# A nanobody on the helical face of an HPt domain

Let us begin with the surface the nanobody covered: a stretch of neighbouring helices where hydrophobic side chains lay among arginines and other polar residues. It belonged to our target, an HPt domain-containing protein from Desulfonema.

Target sequence: MSEKKIVAYVERDMEEIIPFFIEESKEEIRQLIDALRTGDYEKLREFGHKIKGSSVTCSEGFQEMSDIGLAIESAARQKKSLKEIQALVRAYVDYVSHVEIIYVD

Starting nanobody: QVQLVESGGGPVEAGGSLRLSCAASGRTSSIQTMAWFRQAPGKEREFLSVLIWLIDYPSIADSVKGRFTMSRDPAKITVYLQMNGLKPEDTAVYYCAAAREFLFPGDVGPEEYDDWGQGTQVTVSS

Predicted structure:
């Protein structure tokens, strides 16, 4: 089993808010898991949309995270199977769990 | 590699309670998911509960919901299984497992877990 190295290059002036952004990302994971358990496609779409927008608003360095959010939103809007959406949520969890943030000037 | 050590098993009378512990050591930062399974003699391993470490999110199998709960102590890198209302059919070896991957309860069999404890025997007398 390989551990994918995930790196986000983030502007140094954002350093103080990154811990709060990561905690918010964990809350999004919790919400996505709850929505999957109840088959709530509207919630899946809603939180995918939020992840998509908030990630790049925080930093362009989180573009990959934003792309995962878009994928979740799109899959939910299209009513893809919950198993397919679960795989996307796993990708989001893997990202949040493993992202290494490198601050750049 | 993560080492897992279960404790807290033993004999208990029907209707009683036990709290199992599973302490993790080694490369514990790699843990994404921890779970409890049990195996009665002549039976396949049965999933009981899973905890998603990153967000402290436990989920309990329907067969034991209401009687068993899973929790963690992140400072000790330890998970617990609280078992109430024990019945003779709960007699089994209880195993702790850990995975480096994020796993959902419904999609996960024993083969998805990377590291296993040695097990702790729970024996419920009638």
């Amino acid at each position: 089993m390989s551990e994918k190295k995930i790196v986000a290059y983030v502007e140094r002036d954002m350093e103080e808010i990154i811990p709060f952004f990561i905690e918010e990302s964990k809350e999004e994971i919790r919400q996505l898991i709850d929505a999957l358990r109840t088959g709530d496609y509207e919630k899946l779409r809603e939180f995918g949309h939020k992840i998509k927008g908030s990630s790049v608003t925080c930093s362009e360095g989180f573009q990959e995270m934003s792309d995962i959010g878009l994928a979740i939103e799109s899959a939910a809007r299209q009513k893809k199977s919950l198993k397919e959406i679960q795989a996307l949520v796993r990708a989001y969890v893997d990202y949040v769990s493993h992202v290494e943030i490198i601050y750049v000037d | 590699q993560v080492q897992l050590v279960e404790s807290g098993g033993g004999p208990v009378e029907a209707g009683g309670s036990l709290r199992l512990s599973c302490a993790a050591s080694g490369r514990t930062s790699s843990i994404q998911t921890m779970a409890w399974f049990r195996q009665a003699p002549g039976k396949e391993r049965e999933f009981l509960s899973v905890l998603i470490w990153l967000i402290d999110y436990p989920s309990i199998a329907d067969s034991v919901k209401g009687r068993f709960t899973m929790s963690r102590d992140p400072a000790k890198i330890t998970v617990y299984l609280q078992m109430n209302g024990l019945k003779p059919e709960d007699t089994a070896v209880y195993y702790c497992a850990a995975a480096r991957e994020f796993l959902f309860p419904g999609d996960v069999g024993p083969e998805e877990y990377d590291d296993w404890g040695q097990g702790t025997q729970v024996t419920v007398s009638s």

Numbering runs sequentially along each chain and follows no antibody scheme. At the start, the binder's CDR2 loop lay mainly along target Lys26 to Arg37, while CDR3 reached across to target Gln86 through Val93. Every structure and binding verdict here came from computation, and none from experiment.

## 1. Positions 27, 52 and 100

The first round combined p.Arg27Ser, p.Ile52Leu and p.Arg100Leu, one in each CDR, and predicted affinity held about level. Binder Leu100 settled against target Met1, which the arginine had only brushed. Position 27 lost its faint contact with target Glu3, and position 52 still grazed target Ile33. The starting design remained the incumbent, our best so far.

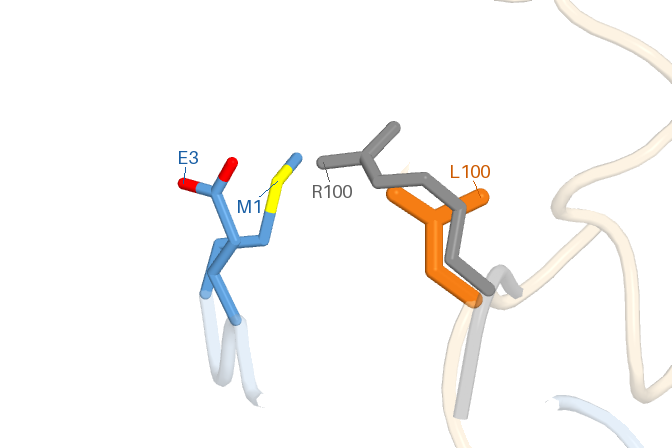
Here is p.Arg100Leu near target Met1 and Glu3, with the old side chain gray, the new one orange and target residues blue. In every panel, a dashed line is a polar contact in that particular model; some don't hold up in repeat predictions, and the text doesn't count them.

## 2. Positions 33, 54 and 55

With p.Thr33Val in CDR1 and p.Leu54Ile and p.Ile55Val in CDR2, computed binding was essentially unchanged. Binder Ile54 added target Ile29 to its contacts. The shorter Val55 stopped packing against target Arg30 but kept the backbone hydrogen bond to it, and binder Val33 stayed off the interface. Similar aliphatic side chains seemed tolerated, but none was kept.

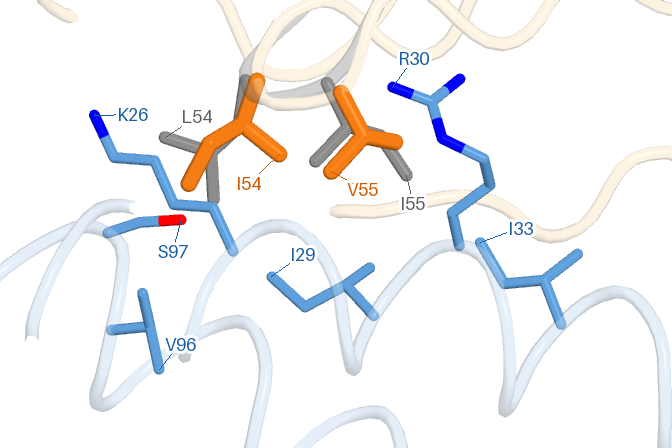
Mutations p.Leu54Ile and p.Ile55Val appear with target Lys26, Ile29, Arg30 and Val96.

## 3. Position 55

Next came p.Ile55Tyr alone, and predicted affinity fell sharply. The isoleucine had nestled against target Lys26, Ile29 and Arg30; with tyrosine, the binder could not be placed reliably. The ring was probably too bulky for that spot, and the incumbent stood.

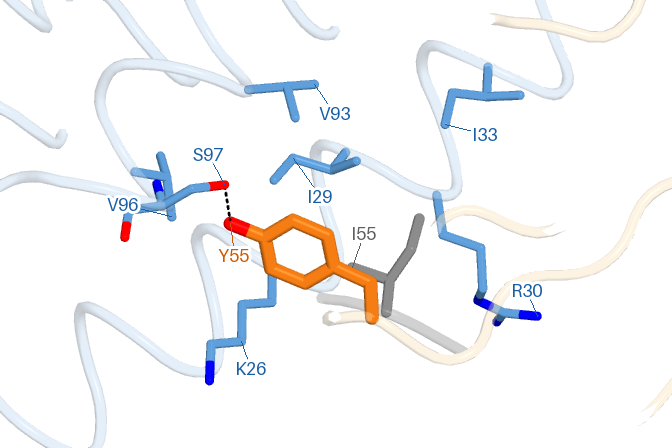
We see p.Ile55Tyr among target Lys26, Ile29, Arg30 and Ile33.

## 4. Position 102

The CDR3 mutation p.Phe102Asp was predicted to bind far worse. The phenylalanine had covered target Ile33, Arg90 and Val93, and the variant had no dependable binding geometry. Despite the nearby arginine, a small charged group was presumably a poor cover for this greasy patch.

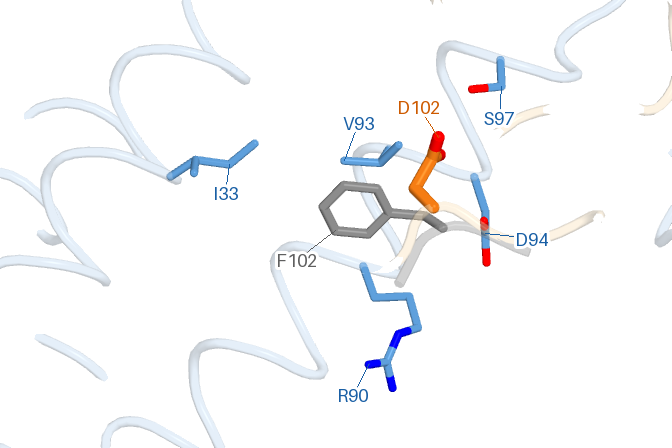
Laid onto the earlier pose, p.Phe102Asp is shown with target Ile33, Arg90 and Val93.

## 5. Positions 57, 59 and 107

After p.Tyr57Asp, p.Ser59Gly and p.Asp107Glu, computed binding went down. Binder Tyr57 had rested on target Arg30 and Ile33 and hydrogen-bonded to Asp34 and Arg37, while binder Ser59 also bonded to that Arg37. Neither replacement held a contact. In CDR3, Glu107 gained a salt bridge to target Arg90, apparently too little compensation.

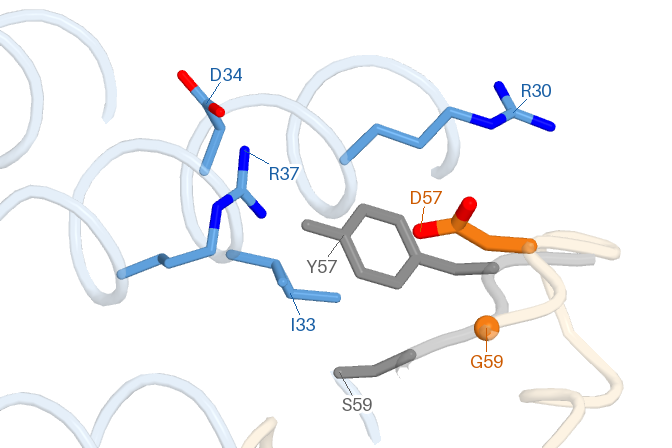
Mutations p.Tyr57Asp and p.Ser59Gly are drawn with target Arg30, Ile33, Asp34 and Arg37.

## 6. Position 106

With p.Gly106Glu in CDR3, predicted affinity rose. The glycine had made no lasting contact, whereas the glutamate lay against target Arg37 and formed a salt bridge with it. Binder Pro105 now packed there too, and binder Lys65 no longer sat near that like charge. Charge complementarity was the likely reason, and this design became the incumbent.

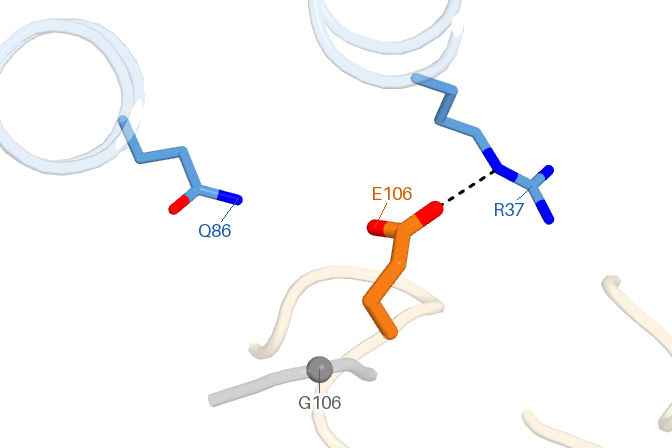
Here p.Gly106Glu appears beside target Arg37 and Gln86.

## 7. Positions 55 and 113

The pair p.Ile55Val and p.Tyr113Leu was predicted to bind better, and both entered the incumbent. Valine kept the isoleucine's contacts, while CDR3 position 113 had no stable target contact before or after. Elsewhere, binder Tyr57 gained packing against target Asp34, binder Asp107 bonded to target Gln86, and binder Pro105 left target Ile33. These shifts did not reveal which mutation mattered.

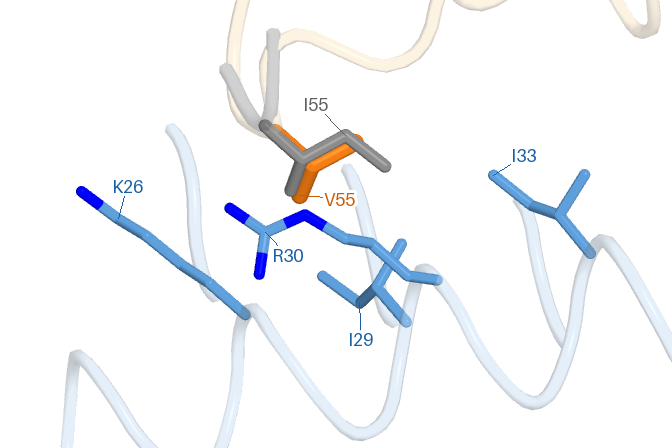
This view shows p.Ile55Val with target Lys26, Ile29, Arg30 and Ile33.

## 8. Positions 54, 57 and 107

This round brought p.Leu54Lys, p.Tyr57Leu and p.Asp107Ala, and computed binding went down steeply. No trustworthy complex emerged. Binder Leu54 had leaned on target Lys26, Val96 and Ser97, so a lysine there may have met repulsion. But the variant also lacked the tyrosine's hydroxyl and the aspartate that had engaged target Lys83 and Gln86, so we cannot apportion blame.

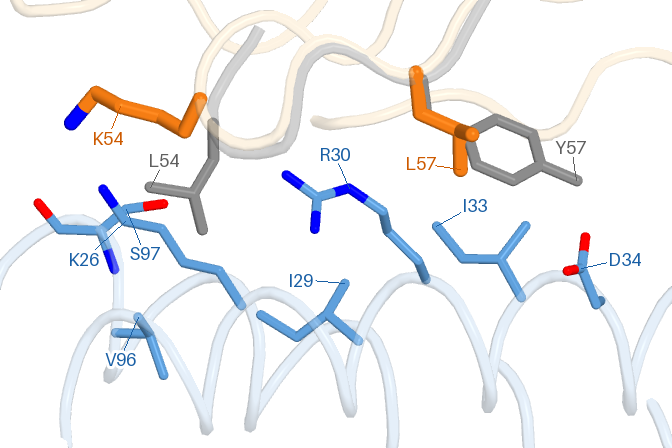
Mutations p.Tyr57Leu and p.Leu54Lys are overlaid on the earlier pose near target Lys26, Arg30, Asp34 and Val96.

## 9. Positions 54, 102 and 104

Together, p.Leu54Arg, p.Phe102Leu and p.Phe104Lys made predicted affinity fall a long way, leaving the binder's placement uncertain. Binder Phe104 had lain against target Leu36, Gln86 and Val89. Putting positive charges there and at Leu54, while removing the ring at 102, plausibly suited neither the target's hydrophobic patches nor their basic surroundings.

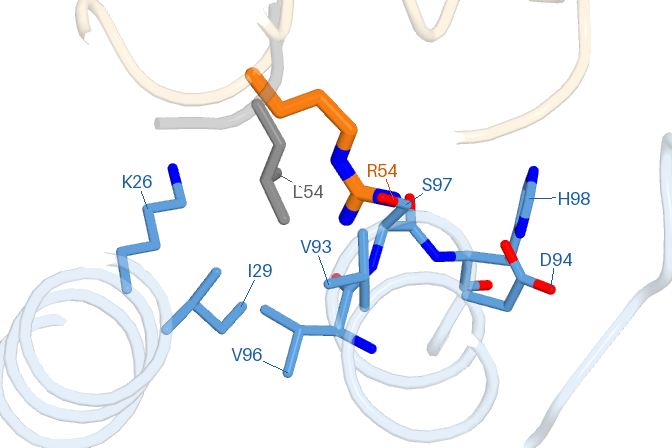
On the earlier pose, p.Leu54Arg appears with target Lys26, Val96 and Ser97.

## 10. Positions 33, 55 and 109

With p.Thr33Val, p.Val55Ile and p.Gly109Thr, computed binding went up, and all three were carried forward. The restored Ile55 touched the same target residues as valine, and binder positions 33 and 109 still had no consistent partner. Binder Glu101 gained a salt bridge to target Arg90, while binder Tyr57 lost its packing against target Asp34. An indirect adjustment of the loops was possible, but the mutated residues' own contacts did not explain the gain.

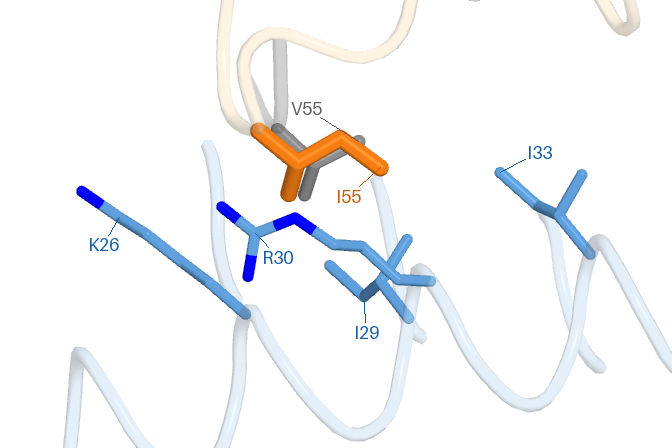
We see p.Val55Ile beside target Lys26, Ile29, Arg30 and Ile33.

## 11. Positions 55, 57 and 102

The combination of p.Ile55Met, p.Tyr57Trp and p.Phe102Pro was predicted to bind much worse, with no credible docked arrangement. All three positions had packed on the target around Arg30 and Ile33. Methionine changed the shape, tryptophan lacked the hydroxyl, and proline removed an aromatic ring while constraining the backbone; any could have contributed.

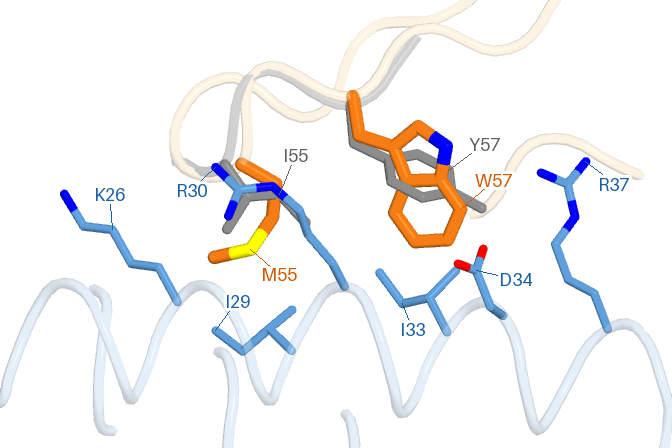
Mutations p.Tyr57Trp and p.Ile55Met are laid onto the earlier pose with target Ile29, Arg30, Asp34 and Arg37.

## 12. Positions 57 and 59

After p.Tyr57Ser and p.Ser59Glu, predicted affinity fell. Binder Glu59 turned a hydrogen bond with target Arg37 into a salt bridge, but binder Ser57 kept none of the tyrosine's contacts, and the bridge from binder Glu101 to target Arg90 disappeared. Again, a new charge pair seemed unable to replace the tyrosine.

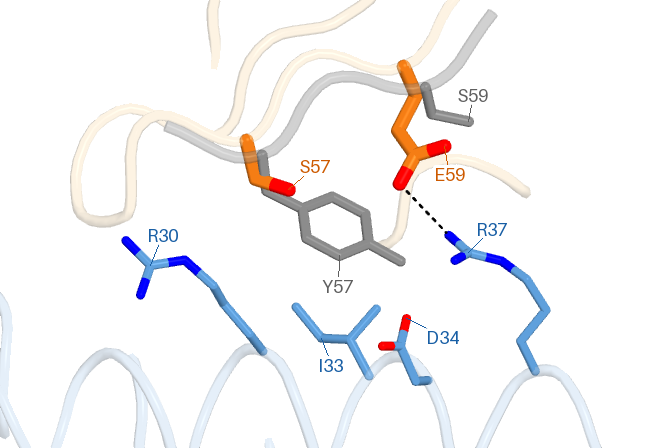
Here are p.Tyr57Ser and p.Ser59Glu with target Arg30, Ile33, Asp34 and Arg37.

## 13. Positions 30 and 52

Mutations p.Ser30Asp and p.Ile52Ala sent computed binding down. Binder position 30, in CDR1, remained out of contact, and Ala52 lost the light touch on target Ile33. Binder Pro105 left target Arg37, although binder Glu106 gained a hydrogen bond to target Gln86. Perhaps the larger side chain at 52 had supported neighbouring loops, but the mutations were not separated.

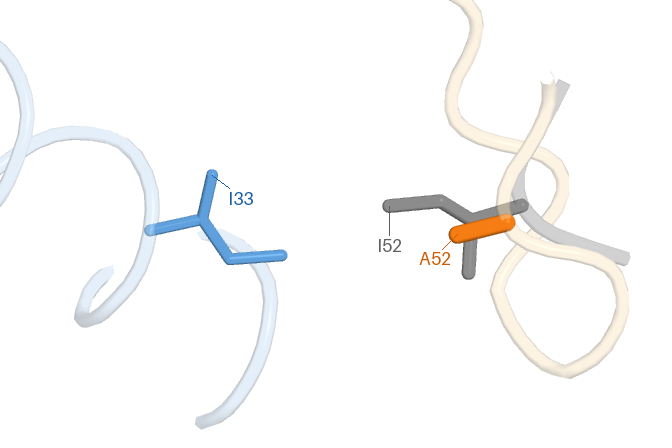
This view places p.Ile52Ala beside target Ile33.

## 14. Positions 55 and 57

With p.Ile55Val and p.Tyr57Glu, the design was predicted to bind worse. Valine preserved its position's contacts, but binder Glu57 merely skimmed target Arg30, and binder Ser59 and Pro105 both lost target Arg37. Since valine had been tolerated earlier, losing the tyrosine was the likelier cause.

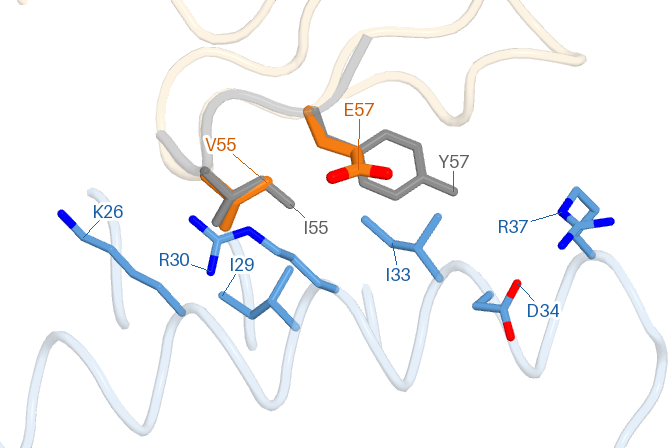
Mutations p.Ile55Val and p.Tyr57Glu appear with target Ile29, Arg30, Asp34 and Arg37.

## 15. Position 102

On its own, p.Phe102Val made predicted affinity fall. Valine retained the backbone hydrogen bond to target Arg90 and the packing against Val93, but no longer reached target Ile33. Binder Phe104 also lost target Leu36. The penalty was milder than with aspartate, suggesting that both hydrophobicity and reach counted.

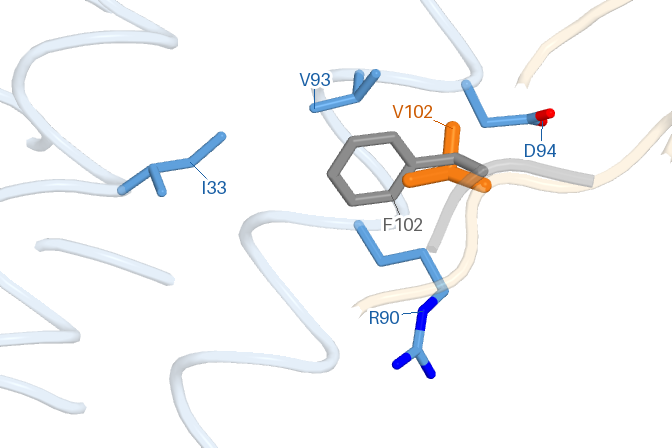
Here p.Phe102Val is drawn with target Ile33, Arg90, Val93 and Asp94.

## 16. Positions 30, 54 and 55

Following p.Ser30Gly, p.Leu54Thr and p.Ile55Pro, computed binding went far down. Binder Thr54 still met target Lys26 but lost Val96 and Ser97. Binder Pro55 kept its predecessor's contacts, and Gly30 made none. Reduced packing at 54 offered one explanation, although proline might also have strained the loop.

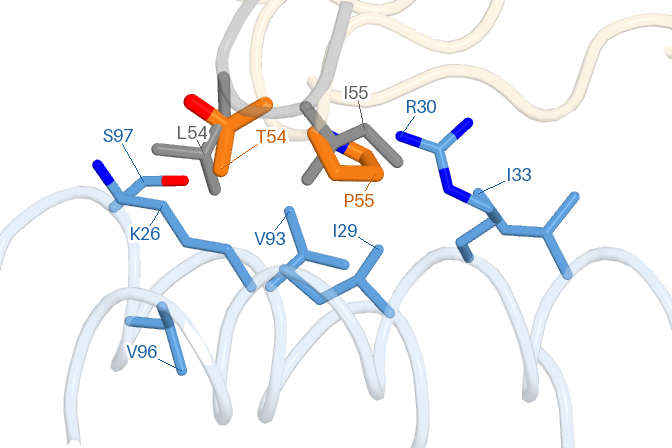
We see p.Ile55Pro and p.Leu54Thr with target Lys26, Arg30, Val96 and Ser97.

## 17. Position 57

The single mutation p.Tyr57Lys was predicted to bind worse. Lysine formed a salt bridge with target Asp34, but gave up the ring's packing and brought positive charge near target Arg37, which lost its contacts with binder Ser59 and Pro105. Neutral tyrosine probably fitted better because it could hydrogen-bond to acid and base alike.

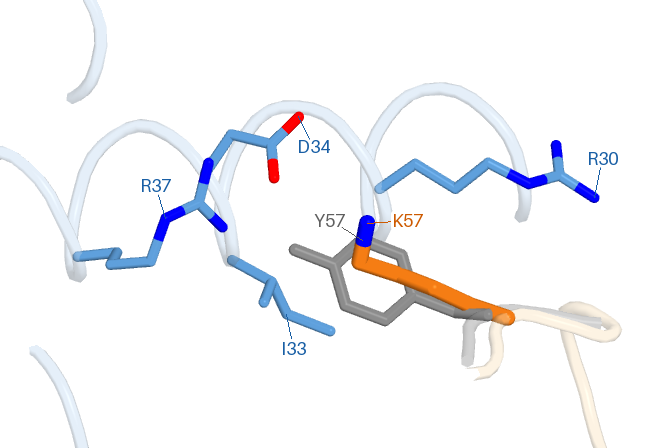
This view shows p.Tyr57Lys among target Arg30, Ile33, Asp34 and Arg37.

## The resulting design and its lessons

The incumbent from round 10 was the best overall, predicted to bind far better than the start. It carried p.Thr33Val, p.Gly106Glu, p.Gly109Thr and p.Tyr113Leu, with position 55 back at isoleucine.

Final nanobody: QVQLVESGGGPVEAGGSLRLSCAASGRTSSIQVMAWFRQAPGKEREFLSVLIWLIDYPSIADSVKGRFTMSRDPAKITVYLQMNGLKPEDTAVYYCAAAREFLFPEDVTPEELDDWGQGTQVTVSS

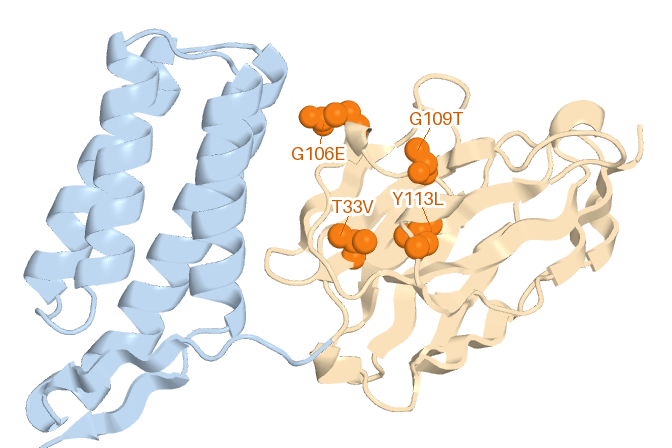
The whole final complex shows the target in pale blue and the binder in pale orange, with side chains that differ from the start as orange spheres.

So what did this target want? In the binder's CDR2, the predictions favored an aliphatic residue such as leucine at 54, isoleucine or valine at 55, and tyrosine at 57, supported by Ser59. In CDR3, they favored phenylalanine at 102, spanning target Ile33 and Val93. Binder Phe104 covered target Leu36 and Val89, although it was never changed alone.

Around that core, the predictions favored acidic CDR3 residues near the target's arginines. Glutamate at 106 gave the only gain traced to a single mutation, though its salt bridge was absent from the final model, where binder Pro105 met target Arg37 and binder Glu101 paired with target Arg90. They disfavored a bulky ring at 55, shrinking or charging the hydrophobic anchors, and trading Tyr57 for a salt bridge.